# Redesigning a helical minibinder for a DUF1642 protein

The starting design was a 73-residue minibinder that laid two helices against a largely helical surface of a DUF1642 domain-containing protein from Niallia circulans.

Target sequence: MTNVKPTLPREVANAIESLRNEGRDNYSIIRIIFGTPKSQLETDIQSFAYEISGKKNVDLLMSALINGYEVEQSPEDKLREYYDKLSDEMNTLPAASHSWLIRHAERDGIHKAIQILGITIDGINS

Starting binder: SAEEEYERNLREYYFLQEQLEVLREYKQARAERQAASGEELSEEEAILNEVLDEQEAELIRRMEETAAALEAQ

Folding the sequences together gives this model.
Amino acid sequence: MTNVKPTLPREVANAIESLRNEGRDNYSIIRIIFGTPKSQLETDIQSFAYEISGKKNVDLLMSALINGYEVEQSPEDKLREYYDKLSDEMNTLPAASHSWLIRHAERDGIHKAIQILGITIDGINS
Amino acid sequence: SAEEEYERNLREYYFLQEQLEVLREYKQARAERQAASGEELSEEEAILNEVLDEQEAELIRRMEETAAALEAQ
Repeated sequence: MTNVKPTLPREVANAIESLRNEGRDNYSIIRIIFGTPKSQLETDIQSFAYEISGKKNVDLLMSALINGYEVEQSPEDKLREYYDKLSDEMNTLPAASHSWLIRHAERDGIHKAIQILGITIDGINS
Repeated sequence: SAEEEYERNLREYYFLQEQLEVLREYKQARAERQAASGEELSEEEAILNEVLDEQEAELIRRMEETAAALEAQ
């Protein structure tokens, strides 16, 4: 099987890293899944493992520990990434070209949308 | 109260049962993937198998302890 890195929720990823900073190895963390949690960090990991029957998330968590993982992006992070992509593409296009104008309009739409929602996103409207 | 203790033990027994079922299914899925691959078991996979076996034995012991507590009630 190809070694695709799973994506973990931020809370679960933070719990794993906190335990690793305490010196816990992967096997110690695996024992949490099938044991009694002794802290909120351990509870967060176990709760994820058993979410909706637990069978799919146990396999995912094991793969994340062994192969590494990525952290789930927030909606704001995803929107910032898309906004930055549009800006980068505009830097390579002739000003006021059709392709440039499309991307400019998309950025304007993003600005209007987050203003209406009352959201502030660093790198867009901060 | 005795009724509250009994209910805690019963909930623990069923949760341990779920943990054991999940563990056994995970072990079976790993064994099937390893058999299908035809590859020799790596040292890392062997160590993980030992950890999982230890956890299975521990879950069984905890289920036996909880079952004994329920029978005493």

On the binder's first helix, Gln19 hydrogen-bonded to the backbone of target Ile33 and Gly35 and lay against Phe34 and Tyr50. Binder Phe15, Val22, Leu23 and Tyr26 covered a surface running from target Gln46 over Tyr50 and Phe34 to Val58 and Met62. Binder Glu25 and Arg33 formed salt bridges with target Lys55 and Asp59, respectively.

On the second helix, Ile47, Leu48 and Val51 gathered around target Tyr27, and Leu59 met target Phe34. Binder Gln55 rested on target Arg31, which formed a salt bridge with binder Glu54, while binder Arg62 hydrogen-bonded to target Thr36.

All structures and outcomes here were computed, and none was tested by experiment. Each round made replacements in the parent, the best design up to that point.

## Round 1: Q55M/A69K

Q55M/A69K was predicted to improve binding. On the second helix, Gln55 had touched target Arg31, whereas Met55 also reached Phe34, plausibly because its flexible, nonpolar side chain suited the aromatic ring. Position 69 made no lasting target contact before or after. Elsewhere, binder Glu18 gained contact with target Tyr50, and binder Tyr26 lost Val58. The pair was carried forward, with neither replacement tested alone.

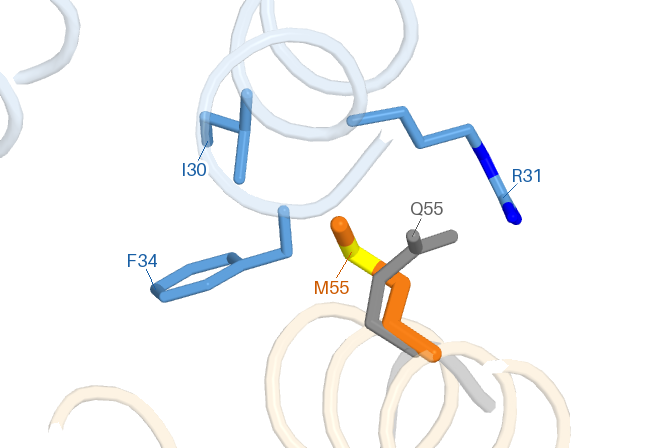
Q55M beside target Ile30, Arg31 and Phe34, with the old side chain in gray, the new one in orange and target residues in blue. In every panel, a dashed line is a polar contact in that particular model; the text counts only contacts that most of the models share.

## Round 2: E18Q/V51F/L52Y

Predicted affinity decreased sharply with E18Q/V51F/L52Y, and the variant could not be placed reliably on the target. In the parent, Glu18 lay against target Tyr50, Val51 sat against Tyr27 and Arg31, and Leu52 grazed Phe34. Adjacent aromatic rings may have overcrowded the second helix's binding face, although the loss of charge at position 18 could also have contributed.

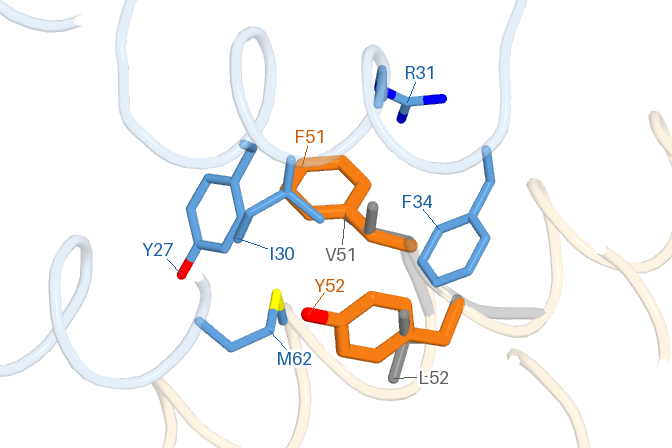
V51F and L52Y, overlaid on the parent's pose, near target Tyr27, Arg31 and Phe34.

## Round 3: V51W/E54Q

V51W/E54Q was expected to reduce affinity greatly and gave no dependable binding arrangement. Tryptophan demanded far more room than Val51 had occupied beside target Tyr27 and Arg31. Glutamine kept the shape of Glu54 but lacked the charge for its salt bridge with Arg31. Either crowding or lost attraction could explain the result.

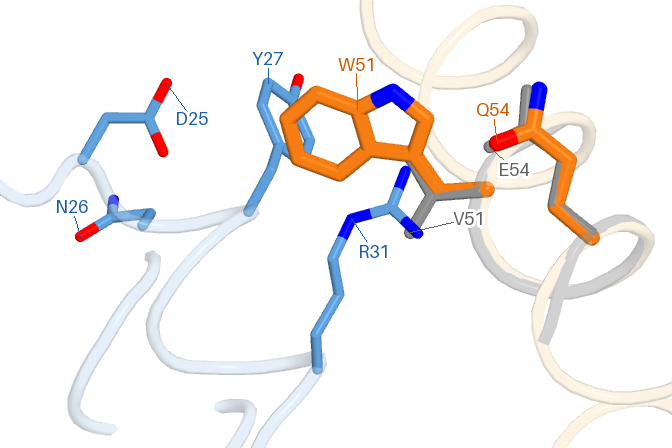
V51W/E54Q, overlaid on the parent's pose, near target Tyr27 and Arg31.

## Round 4: Q19E/E54R

The predicted effect of Q19E/E54R was strongly negative, leaving the binder's position uncertain. The amide of Gln19 can both donate and accept hydrogen bonds, which suited the backbone of target Ile33 and Gly35. Glutamate normally only accepts them, and it brought a charge close to Phe34 and Tyr50. Meanwhile, Arg54 put a positive charge where target Arg31 had found a negative partner. Both changes were plausible liabilities.

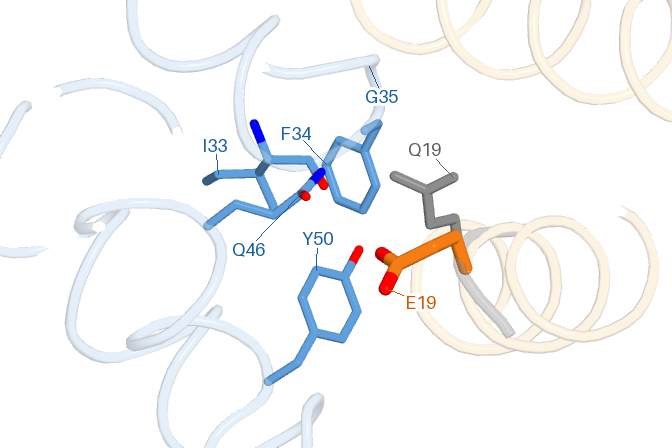
Q19E, overlaid on the parent's pose, near target Ile33, Phe34, Gly35 and Tyr50.

## Round 5: L41P

With L41P alone, the binder was predicted to bind much more weakly. Neither leucine nor proline at this loop position made sustained contact with the target. Binder Phe15 lost target Gln46, while binder Arg33 regained a salt bridge with Asp59 that the parent lacked. These shifts hardly explained so large an effect. Proline's restricted backbone may have disturbed the loop that positioned the helices.

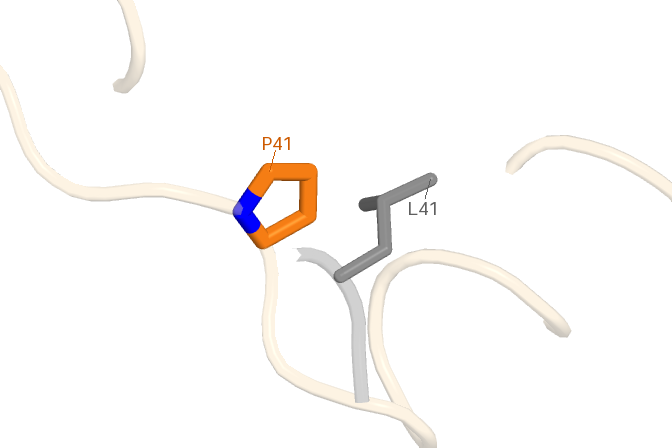
L41P, with no target residue close enough to be drawn.

## Round 6: Y26R/I47V

Y26R/I47V was predicted to impair binding severely, and no convincing complex emerged. Tyr26 on the first helix had rested against target Asp59 and Met62. Arginine might have paired with Asp59, but its charge may have suited the nonpolar Met62 poorly. On the second helix, valine shortened the side chain that met target Tyr27. The two effects could not be separated.

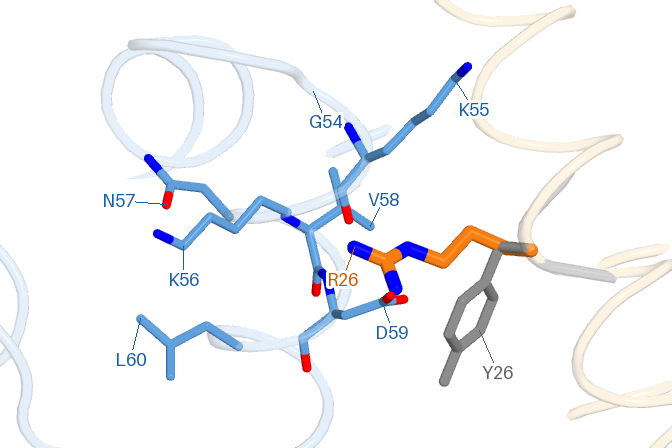
Y26R, overlaid on the parent's pose, near target Lys55, Val58 and Asp59.

## Round 7: F15L/I47S/R62V

A large drop in predicted affinity followed F15L/I47S/R62V, and the binder's placement became unreliable. Leucine removed the ring that had lain against target Gln46 and Tyr50, and serine offered Tyr27 much less surface than Ile47 had. Valine's side chain could not reproduce the hydrogen bond from Arg62 to target Thr36. Any of these losses might have mattered.

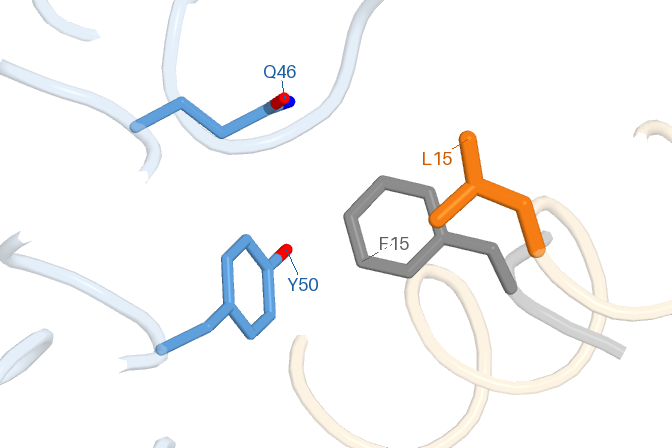
F15L beside target Gln46 and Tyr50.

## Round 8: L48M

L48M left predicted affinity essentially unchanged. Leu48 had contacted target Tyr27 and Met62, while methionine kept Tyr27 and exchanged Met62 for Ile30. This nonpolar patch apparently accepted either hydrophobic side chain. The parent kept its leucine.

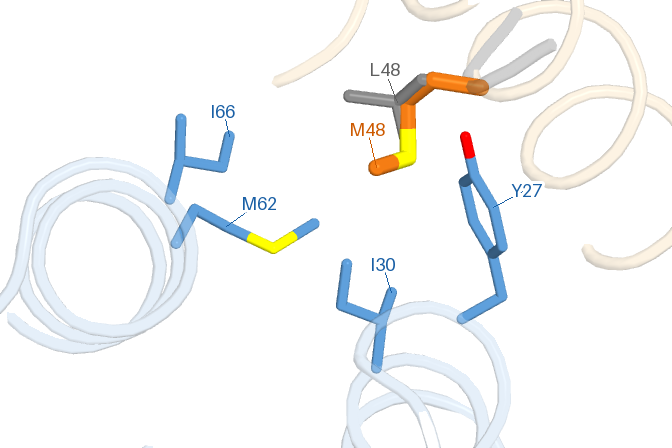
L48M among target Tyr27, Ile30, Met62 and Ile66.

## Round 9: E25I/L48K/L59F

E25I/L48K/L59F was expected to reduce affinity substantially and yielded no trustworthy model of the complex. Glu25 had only brushed target Lys55 in the parent, so the other changes seemed likelier causes. Lys48 brought a charge to the patch formed by target Tyr27 and Met62, and Phe59 set a larger, rigid ring where leucine had fitted against Phe34.

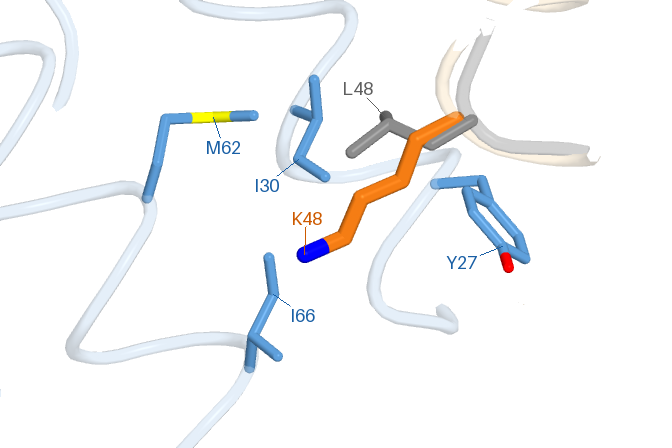
L48K, overlaid on the parent's pose, near target Tyr27, Ile30, Met62 and Ile66.

## Round 10: Y26M/L48V/L59A

For Y26M/L48V/L59A, the predicted effect was again strongly negative, with no well-defined binding position. Methionine removed the ring beside target Asp59 and Met62, valine shortened the reach toward Tyr27 and Met62, and alanine removed most of the side chain facing Phe34. All were nonpolar, so lost volume and fit were more plausible explanations than polarity.

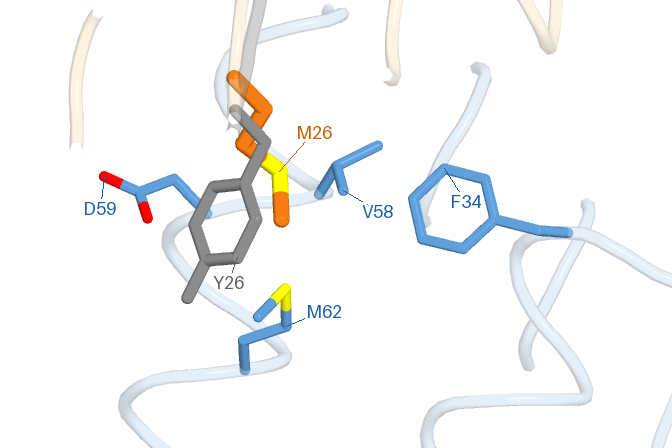
Y26M near target Phe34, Val58, Asp59 and Met62.

## Round 11: L59K

L59K was enough by itself to lower predicted affinity drastically. Leu59 had nestled against target Phe34, but with lysine the binder had no credible placement. Together with the phenylalanine and alanine variants, which carried other changes, this suggested that the site favored a nonpolar side chain of about leucine's size.

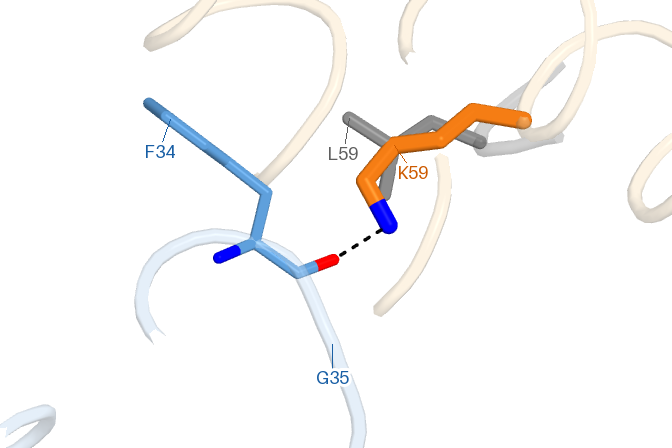
L59K beside target Phe34 and Gly35.

## Round 12: E25A/Y26R/I47V

The E25A/Y26R/I47V variant was predicted to bind far more weakly, and its position could not be established. It repeated round 6, altering the side chains facing target Asp59, Met62 and Tyr27, and also trimmed Glu25, which lay marginally against Lys55. Removing that neighboring negative charge did not rescue the pair.

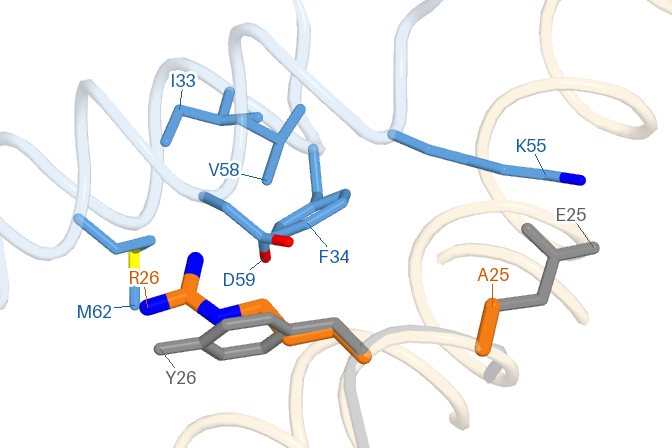
Y26R and E25A, overlaid on the parent's pose, near target Lys55, Val58, Asp59 and Met62.

## Round 13: E25I/L52F/E54K

Predicted affinity fell steeply with E25I/L52F/E54K, which also lacked a reliable bound structure. Glu25 and Leu52 had made only glancing contacts with target Lys55 and Phe34, respectively, whereas Lys54 reversed the charge that had paired with Arg31. Every variant lacking Glu54 had fared badly, suggesting that the salt bridge mattered, though each carried other replacements.

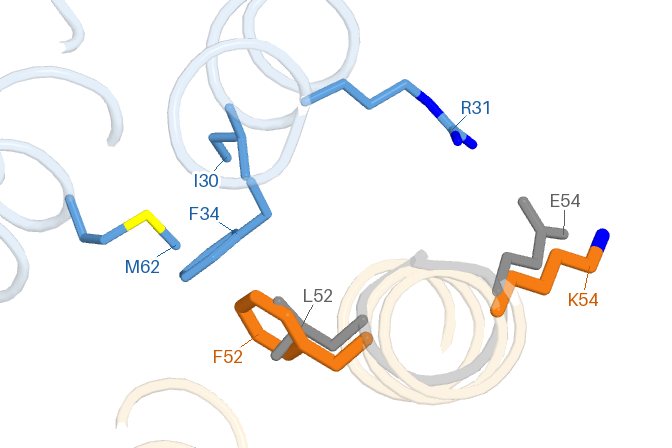
L52F and E54K, overlaid on the parent's pose, near target Ile30, Arg31 and Phe34.

## Round 14: E12R/I47K/M55E

E12R/I47K/M55E was expected to enhance affinity. Glu55 kept methionine's contacts with target Arg31 and Phe34 and added a salt bridge to Arg31. Lys47 still lay against target Tyr27, presumably using its long hydrocarbon stem in place of isoleucine. Position 12 had no persistent target contact in either form, and binder Leu48 gained contact with target Ile30. The new salt bridge was a plausible explanation, but it was not isolated. All three replacements entered the parent.

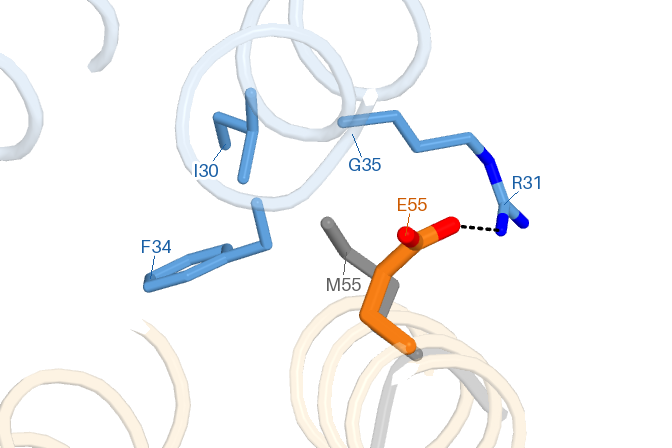
M55E beside target Ile30, Arg31, Phe34 and Gly35.

## Round 15: F15K/E44Q

The predicted effect of F15K/E44Q was neutral. Lys15 only skimmed target Gln46 and Tyr50, where phenylalanine had made fuller contact, suggesting that the ring was dispensable. Gln44 preserved the hydrogen bond from Glu44 to target Tyr27, understandably for a bond made through the backbone. The parent was retained.

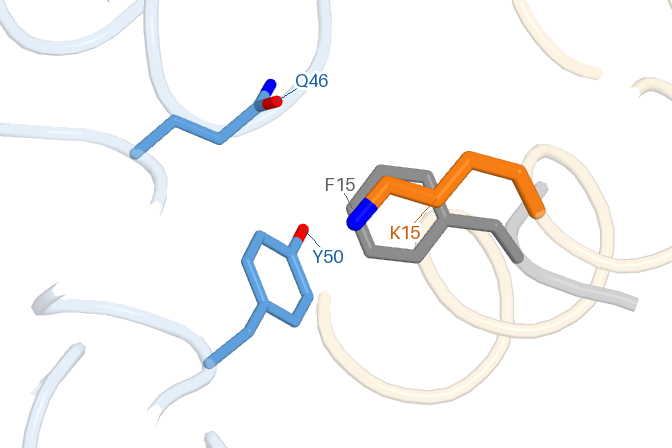
F15K beside target Gln46 and Tyr50.

## Round 16: F15A/Y26V

F15A/Y26V made little difference to predicted affinity and was not adopted. Ala15 lost contact with target Gln46 and Tyr50, while Val26 kept Met62 and touched Val58 instead of Asp59. Binder Glu18 and Gln19 both lost Tyr50, and Gln19 also lost its hydrogen bond to Ile33. In possible compensation, binder Arg33 paired with target Asp59, Leu48 reached Met62, and Leu52 settled against Phe34. In this combination, neither aromatic ring was essential.

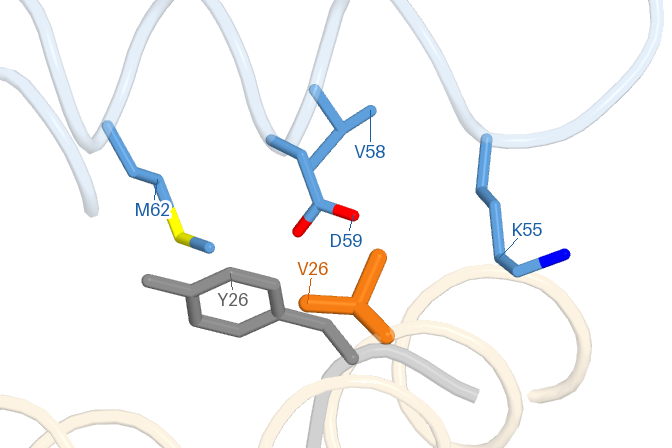
Y26V near target Lys55, Val58, Asp59 and Met62.

## Round 17: R33A

With R33A, the binder was predicted to bind more tightly. Although this first-helix arginine had paired with target Asp59 in some earlier designs, it had no stable target contact in the parent, and neither did alanine. Binder Val22 gained contact with target Lys55. Alanine's preference for helices may have helped, but the contacts offered no clear explanation. The replacement was kept.

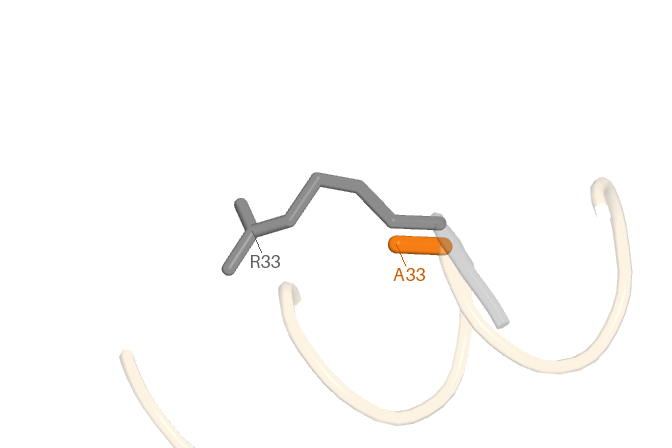
R33A, with no target residue near enough to be shown.

## The final design: E12R/R33A/I47K/Q55E/A69K

The design from round 17 was the best overall. It was predicted to bind much more tightly than the starting design, with a confidently modelled interface.

Final binder: SAEEEYERNLRRYYFLQEQLEVLREYKQARAEAQAASGEELSEEEAKLNEVLDEEEAELIRRMEETAAKLEAQ

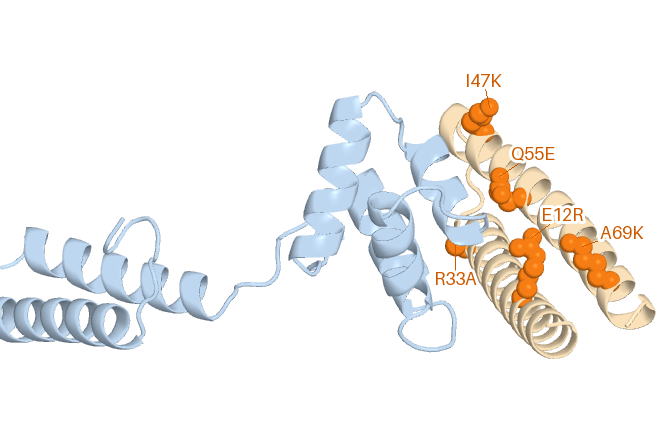
The final complex, with the target in pale blue, the binder in pale orange and side chains that differ from the start as orange spheres.

## What the target favored

The predictions favored nonpolar cover for target Phe34 and negative charge beside target Arg31. Binder Leu59, which shared Phe34 with Leu23, had the clearest support, since lysine there was damaging by itself. Glu54 and Glu55 both paired with Arg31, although neither was tested alone.

Around target Tyr27 and Ile30, the favored designs had a compact Val51, leucine at position 48, where methionine served about equally, and a side chain such as isoleucine or lysine at position 47. They also kept Gln19 against the target backbone at Ile33 and Gly35, Val22 against Tyr50 and Val58, and Arg62 bonded to Thr36. Position 26 accepted tyrosine or valine beside target Met62, position 15 tolerated lysine or alanine, and alanine was preferred to arginine at position 33.

The predictions argued most directly against lysine at binder position 59 and proline at loop position 41. On evidence from combined replacements only, they also disfavored aromatic bulk at positions 51 and 52, loss of the negative charge at 54, glutamate at 19, arginine at 26, shorter side chains at 47, and lysine or valine at 48.